Client: What is the target, and where does the binder sit?

Consultant: It is a BolA family transcriptional regulator from Alphaproteobacteria. The site combines a strand edge, the neighbouring helix face and histidine-bearing loops. All structures and binding outcomes here are predictions, with no measurements behind them.

Client: The target sequence is: MDESTIYKKLYHCFKPSILKIENESHLHKNHPQSPKSGNSHFSIVIKSETFHGLSRLDSQRKIYAALNEELKGELHALRIKILY

The starting design, a 93-residue minibinder, is: QNEPDAQLIVKITLRDGREYHAFLDLAGKTVTAELFDANGKFVMKATATKKTQREAAFEVAKQFYERIAEGYSEKEIEREARAIADYIIDAAQ

This is the structural model for those sequences.
Amino acid sequence: MDESTIYKKLYHCFKPSILKIENESHLHKNHPQSPKSGNSHFSIVIKSETFHGLSRLDSQRKIYAALNEELKGELHALRIKILY
Amino acid sequence: QNEPDAQLIVKITLRDGREYHAFLDLAGKTVTAELFDANGKFVMKATATKKTQREAAFEVAKQFYERIAEGYSEKEIEREARAIADYIIDAAQ
């Protein structure tokens, strides 16, 4: 699982006009609960018509649903910025 | 940025290996969060507004541990909730 997999899934689900993904795993390796893998923490900046009119938590639910398998595995945390 | 707004999904793992996902919305000094179990089933929602975003995150995390961490003492719950709150605030930067 890598940035490419996350990108493809989010693009397919949301057809975003803006999608930026950054691997932030190296910023959290000093935290005692952080996994040692290089694919555990990602940040996402996303703009999609799909989020228009949704609450911020409802928007998180849609992103969670798109990345459900990744969140059950290696992916430990997502930082999400939705551009409306 | 000091106390930025942020949206996070964070995995919480208990000592016995049970896993949960917290959906967090940090808005100023208010933290709102929903907790889901490993199967994606809703467990609870918590919100707190405090003097700092970190204190608000601590209060929300404490409520989560009080619901899910059966057998933990009050001191253990506070210790784990502080650890998660620190992680949440660091991840939001």

What do the binder changes A27Q and A91L together do to binding?

Consultant: Predicted binding becomes far stronger, making this candidate the incumbent, the best so far and the base for further changes. On the binder's second helix, A91 hardly reaches the target, whereas L91 rests against target H28 and A77 and makes a backbone hydrogen bond to R79. Binder position 27, on the second strand, only grazes target R56 either way. The leucine's added packing seems the likelier cause, but neither change is tested alone.

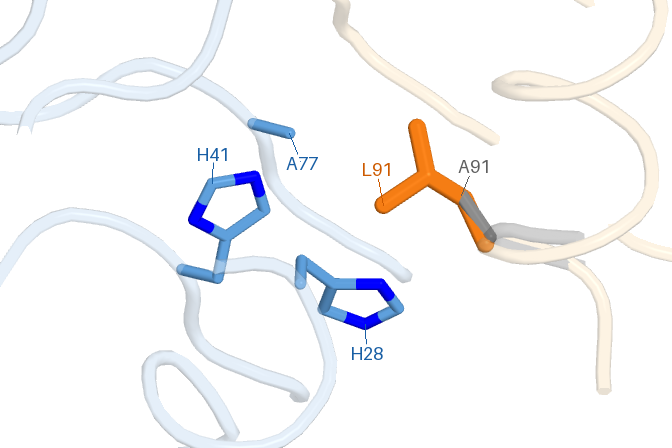
A91L beside target H28, H41 and A77, with the old side chain gray, the new one orange and target residues blue. Dashes in these pictures mark polar contacts in a single prediction; the text counts only contacts that most of the models share.

Client: After L8S, how well does it bind?

Consultant: Less well than the incumbent, by prediction. This first-strand position keeps its backbone hydrogen bond to target Q60 but stops packing against R79. Binder D90 also loses its bond to target H28. Serine may be too small and polar here, and L8 stays.

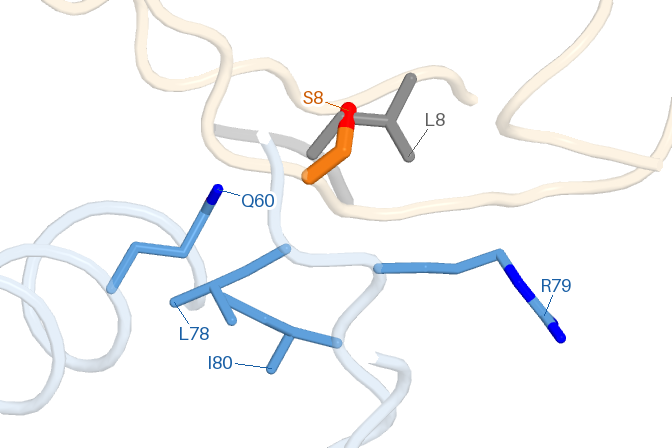
L8S with target Q60, L78, R79 and I80.

Client: Would K11R bind better or worse?

Consultant: Better in the predictions, and it becomes the incumbent. On the first strand, lysine already lies against target H76 and hydrogen-bonds to the backbone of L71 and G73. Arginine keeps these contacts and adds bonds to target H76 and the L75 backbone. Its broad guanidinium group probably reaches more acceptors in this loop.

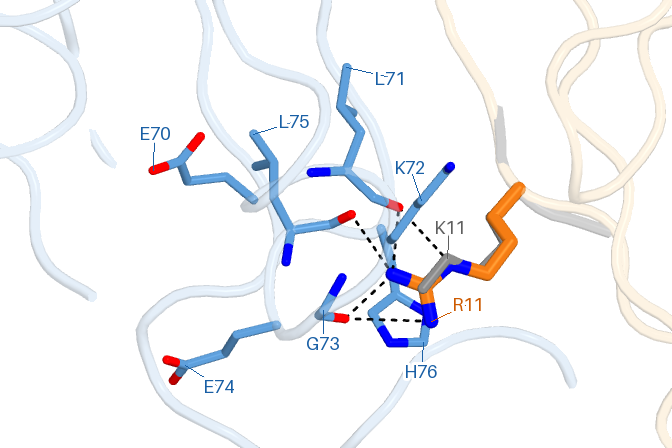
K11R with target L71, G73, L75 and H76.

Client: How does F23Y fare?

Consultant: It is predicted to fare worse, so it is dropped. Either ring, on the second strand, lies against Q60, R61 and Y64 of the target helix. The contacts don't explain the loss, though the hydroxyl may be awkward to accommodate.

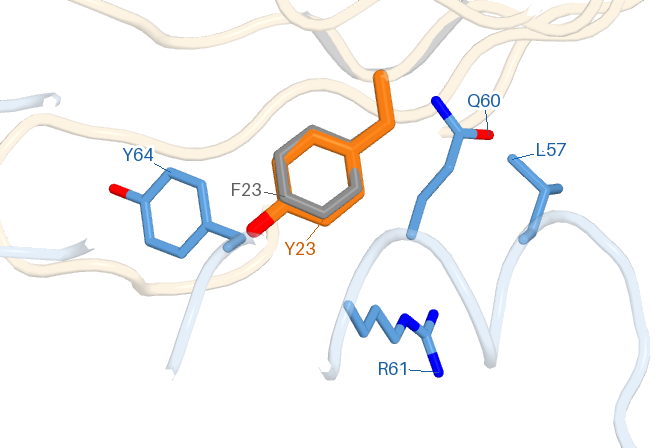
F23Y with target Q60, R61 and Y64.

Client: Does G40S weaken or strengthen the grip?

Consultant: Neither; the modelled grip is essentially unchanged, and G40 stays. This loop glycine has no lasting contact, while serine hydrogen-bonds to target Y64 and K72. Binder H21 gains contact with target K72, but binder I9 and D90 lose target L78 and H31 respectively, so gains and losses may cancel.

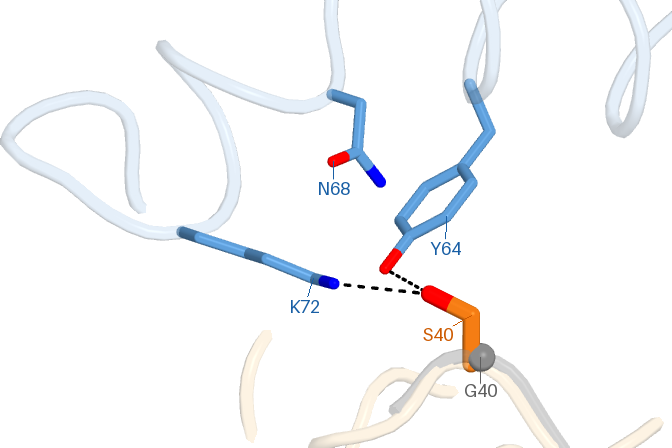
G40S with target Y64, N68 and K72.

Client: What consequence does R11L have?

Consultant: Computed binding becomes far weaker, so R11 remains. Leucine preserves backbone pairing and packing with target H76, but its side chain cannot donate hydrogen bonds to the backbone of L71, G73 and L75. That loop appears to need a polar partner.

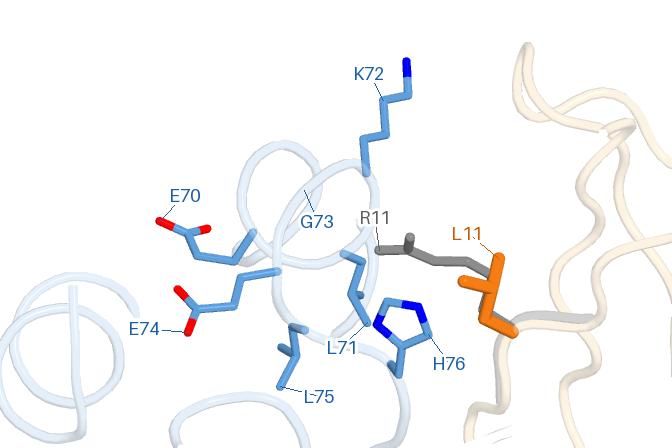
R11L with target L71, G73, L75 and H76.

Client: How well does it bind after R11K with F36Y?

Consultant: About as well as before, by prediction, and neither is kept. Lysine gives up the bond to the target's L75 backbone. On the third strand, F36 only brushes target R61, while tyrosine hydrogen-bonds to it. Since lysine alone ranks below arginine, the tyrosine may be compensating.

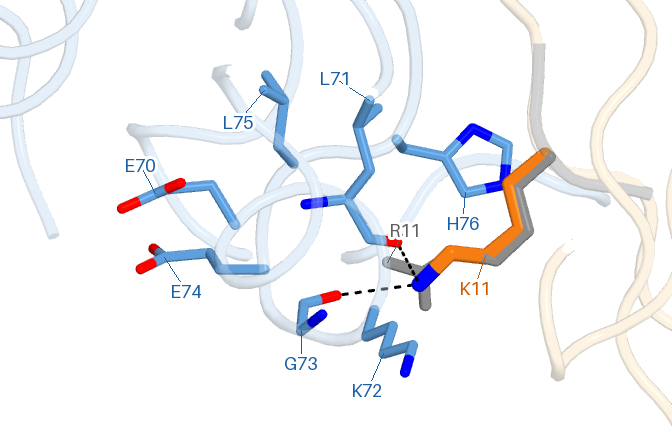
R11K with target L71, G73, L75 and H76.

Client: Is L8V better or worse than the incumbent?

Consultant: Neither; expected binding is about the same, and L8 stays. Valine keeps the backbone bond to target Q60 and loses the R79 packing, while binder V10 settles against target H76 and A77. Serine loses R79 too, so that contact alone cannot explain its decline. A hydrophobic residue comfortable in a strand may matter more.

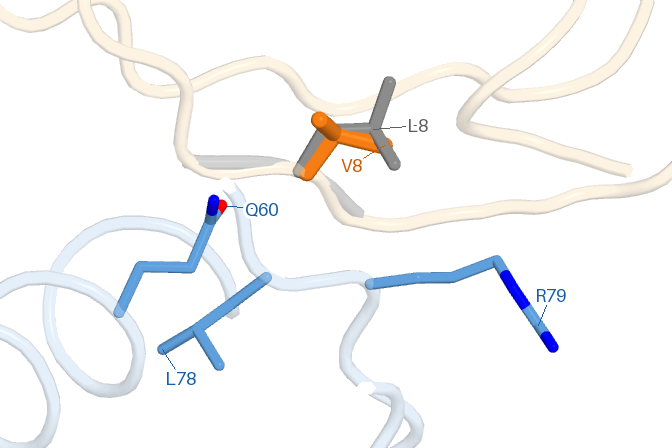
L8V with target Q60, L78 and R79.

Client: How does V10L compare?

Consultant: It fares about equally in the predictions and is set aside. On the first strand, valine skims target H76 and A77, and the longer leucine packs against H76. That extra reach brings no evident benefit.

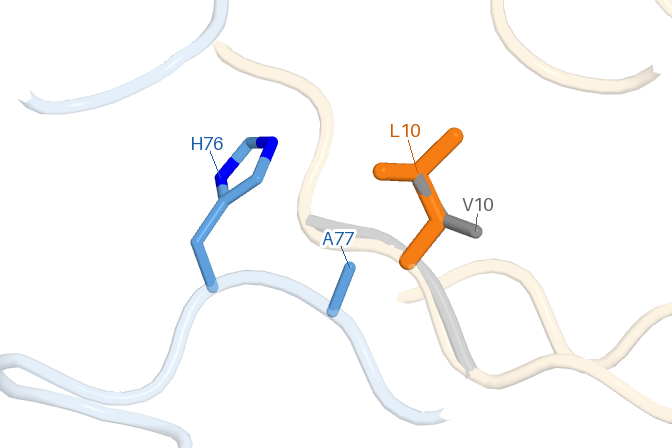
V10L with target H76 and A77.

Client: Does R11H tighten or loosen the grip?

Consultant: It greatly loosens the predicted grip, so arginine stays. Histidine still contacts target H76, but the bonds to the L71, G73 and L75 backbone disappear, as does the bond from binder H21 to target Y64. Polarity alone seems insufficient: histidine is shorter than arginine or lysine, and usually uncharged.

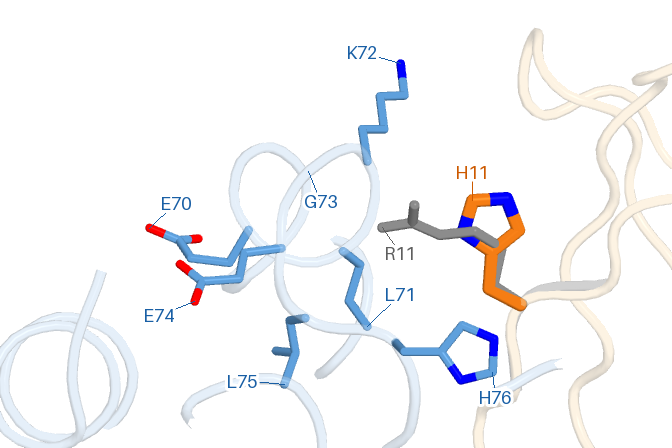
R11H with target L71, G73, L75 and H76.

Client: What does L91E do to binding?

Consultant: Modelled binding becomes far weaker, and L91 is retained. Glutamate still touches target H28 and gains hydrogen bonds to H28 and H41, but loses the packing against A77. Those bonds probably cannot repay the cost of stripping water from a charged group where leucine fits.

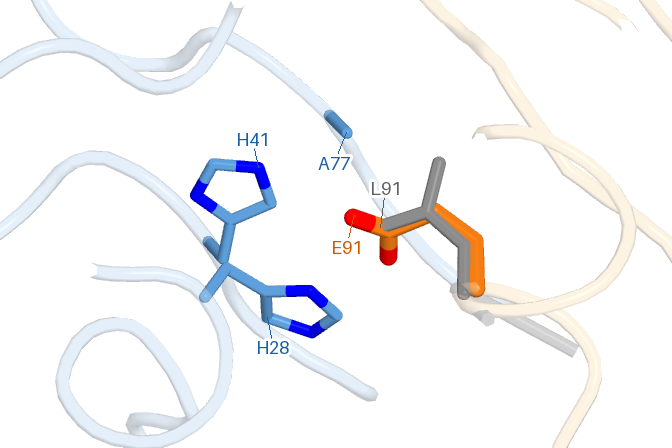
L91E with target H28, H41 and A77.

Client: After A92Q, how well does it bind?

Consultant: Less well than before, by prediction, so alanine stays. Near the end of the second helix, both residues merely graze target R79. The contacts offer no explanation for the decline.

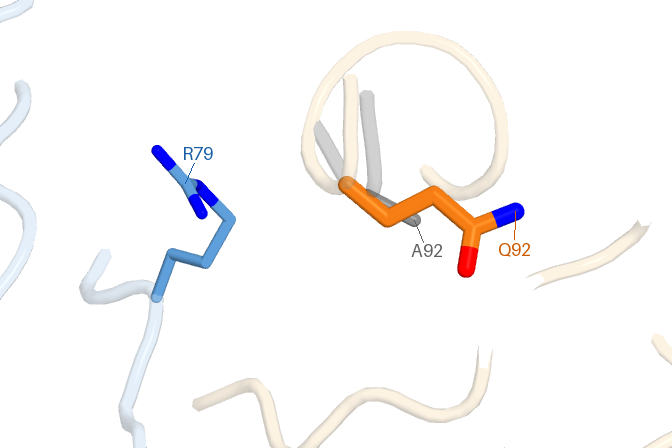
A92Q with target R79.

Client: Would I12K with F23W bind better or worse?

Consultant: Far worse, as computed, and both are dropped. On the first strand, lysine turns a glancing contact with target Q33 into a hydrogen bond. Tryptophan keeps target R61 and Y64 but loses Q60. Binder Q7 also stops packing against target Q60, and binder H21 loses its bond to the target's L71 backbone. The bulky ring may crowd the helix face, though the lysine could share the blame.

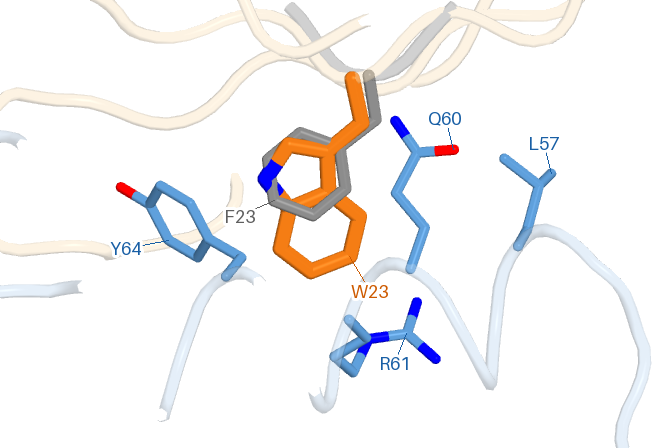
F23W with target Q60, R61 and Y64.

Client: How does H21M fare against the incumbent?

Consultant: About equally in predicted binding, so H21 remains. This second-strand histidine hydrogen-bonds to target Y64 and the L71 backbone. Methionine forfeits those bonds but packs against both residues, suggesting that nonpolar contact can substitute here.

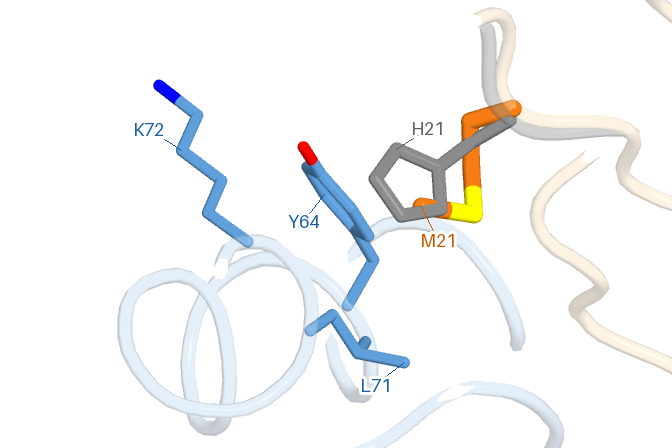
H21M with target Y64, L71 and K72.

Client: Does D86Y strengthen or weaken the grip?

Consultant: Neither; the expected grip is essentially the same, and D86 stays. From the second helix, both side chains scarcely reach target H31, so the larger ring apparently finds little to hold.

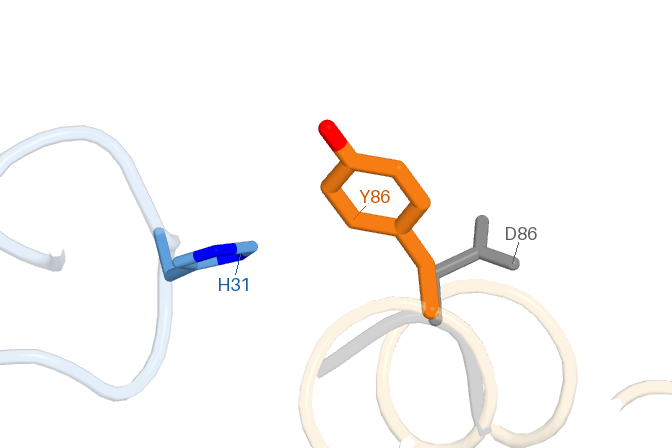
D86Y with target H31.

Client: What follows from I9Y together with A92D?

Consultant: Predicted binding becomes far weaker, and neither is adopted. On the first strand, I9 nestles among target Y64, L71, L78 and I80. Tyrosine keeps the backbone pairing with target L78 but trades Y64 and I80 for H76 and A77, and binder L8 and H21 lose their bonds to target Q60 and Y64. Aspartate loses alanine's faint contact with target R79. The ring may be too large for the hydrophobic groove, but A92Q shows that position 92 can matter too.

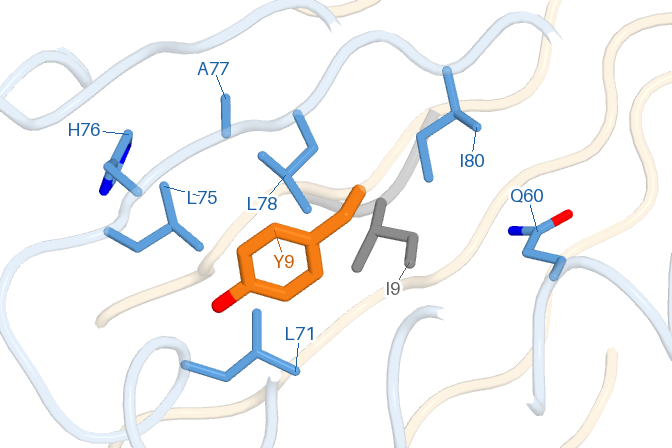
I9Y with target L71, H76, A77, L78 and I80.

Client: How well does it bind after F23L?

Consultant: Better than before, by prediction, and this candidate becomes the incumbent. Leucine keeps the contacts with target Q60, R61 and Y64. Binder F36 now packs against target Y64, although binder D90 loses its hold on target H31. A smaller nonpolar side chain may let the helix seat more comfortably, which also fits the tyrosine and tryptophan candidates.

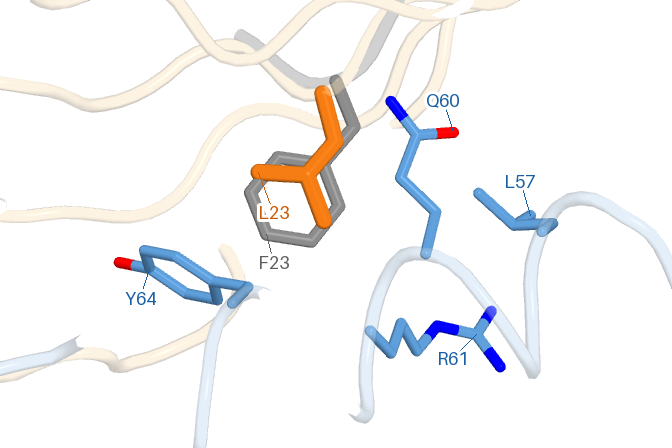
F23L with target Q60, R61 and Y64.

Client: Would I9L with L23P be better or worse?

Consultant: Far worse in modelled binding, so the incumbent stands. Leucine at position 9 keeps target Y64, L71 and L78 but loses Q60 and I80. Proline gives up the packing against the target helix, only skimming L57 and Q60. Lacking a backbone NH, it may also disturb the binder's second strand, but the two effects cannot be separated.

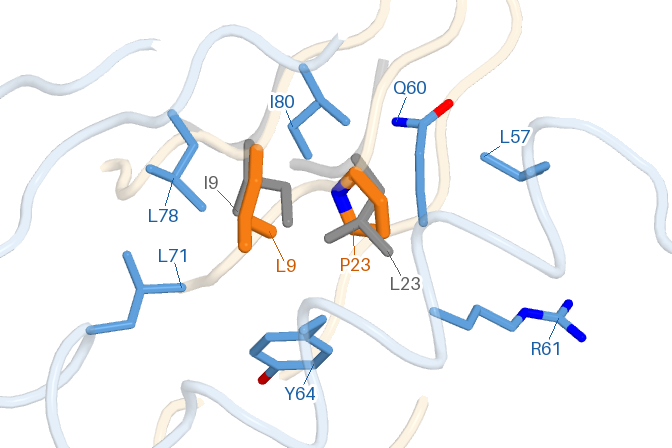
I9L and L23P with target Q60, R61, Y64, L71, L78 and I80.

Client: How does K45T fare?

Consultant: About equally, as predicted, and it is not kept. On the fourth strand, lysine hardly meets target L57, and threonine has no stable contact. The position appears peripheral.

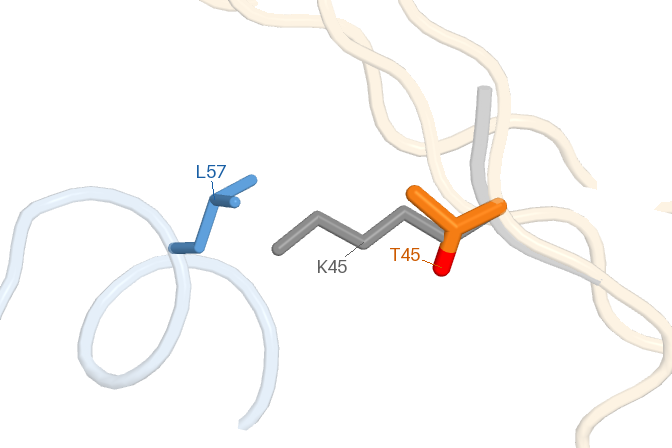
K45T with target L57.

Client: Which design is best overall?

Consultant: The one carrying A27Q, A91L, K11R and F23L. It is predicted to bind far better than the start, with a confidently modelled interface. Its sequence is: QNEPDAQLIVRITLRDGREYHALLDLQGKTVTAELFDANGKFVMKATATKKTQREAAFEVAKQFYERIAEGYSEKEIEREARAIADYIIDLAQ

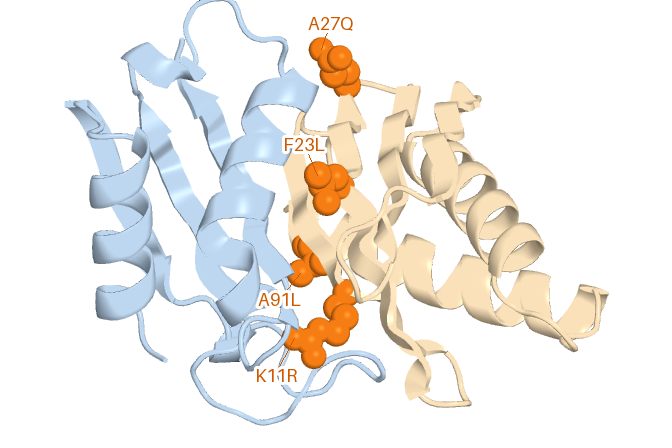
The whole final complex, with the target pale blue, the binder pale orange and side chains that differ from the start as orange spheres.

Client: What does this target want from a binder?

Consultant: The predictions favor a strand that pairs with the target's own, joining the backbone of binder Q7, I9 and R11 to target I80, L78 and H76. At binder position 9, isoleucine suits the hydrophobic groove between the target's strand and helix. At position 11, they favor a long, positively charged hydrogen-bond donor, preferably arginine, for the backbone of target L71, G73 and L75.

Against target Q60, R61 and Y64, they favor a moderately sized nonpolar residue at binder position 23, with leucine the best tried. Nearby, binder position 21 accepts histidine or methionine, and binder D25 and E34 form salt bridges with target R56 and R61. On the binder's second helix, Y87 sits among target H31, H41 and H76, while leucine at position 91 covers target H28 and A77.

The predictions disfavor serine at binder position 8, leucine or histidine at 11, tyrosine at 23, glutamate at 91 and glutamine at 92. Tyrosine at 9 and tryptophan or proline at 23 also look risky, though they appear only in paired changes. An added hydrogen bond is no guarantee of better predicted binding, especially when existing packing is lost along the way.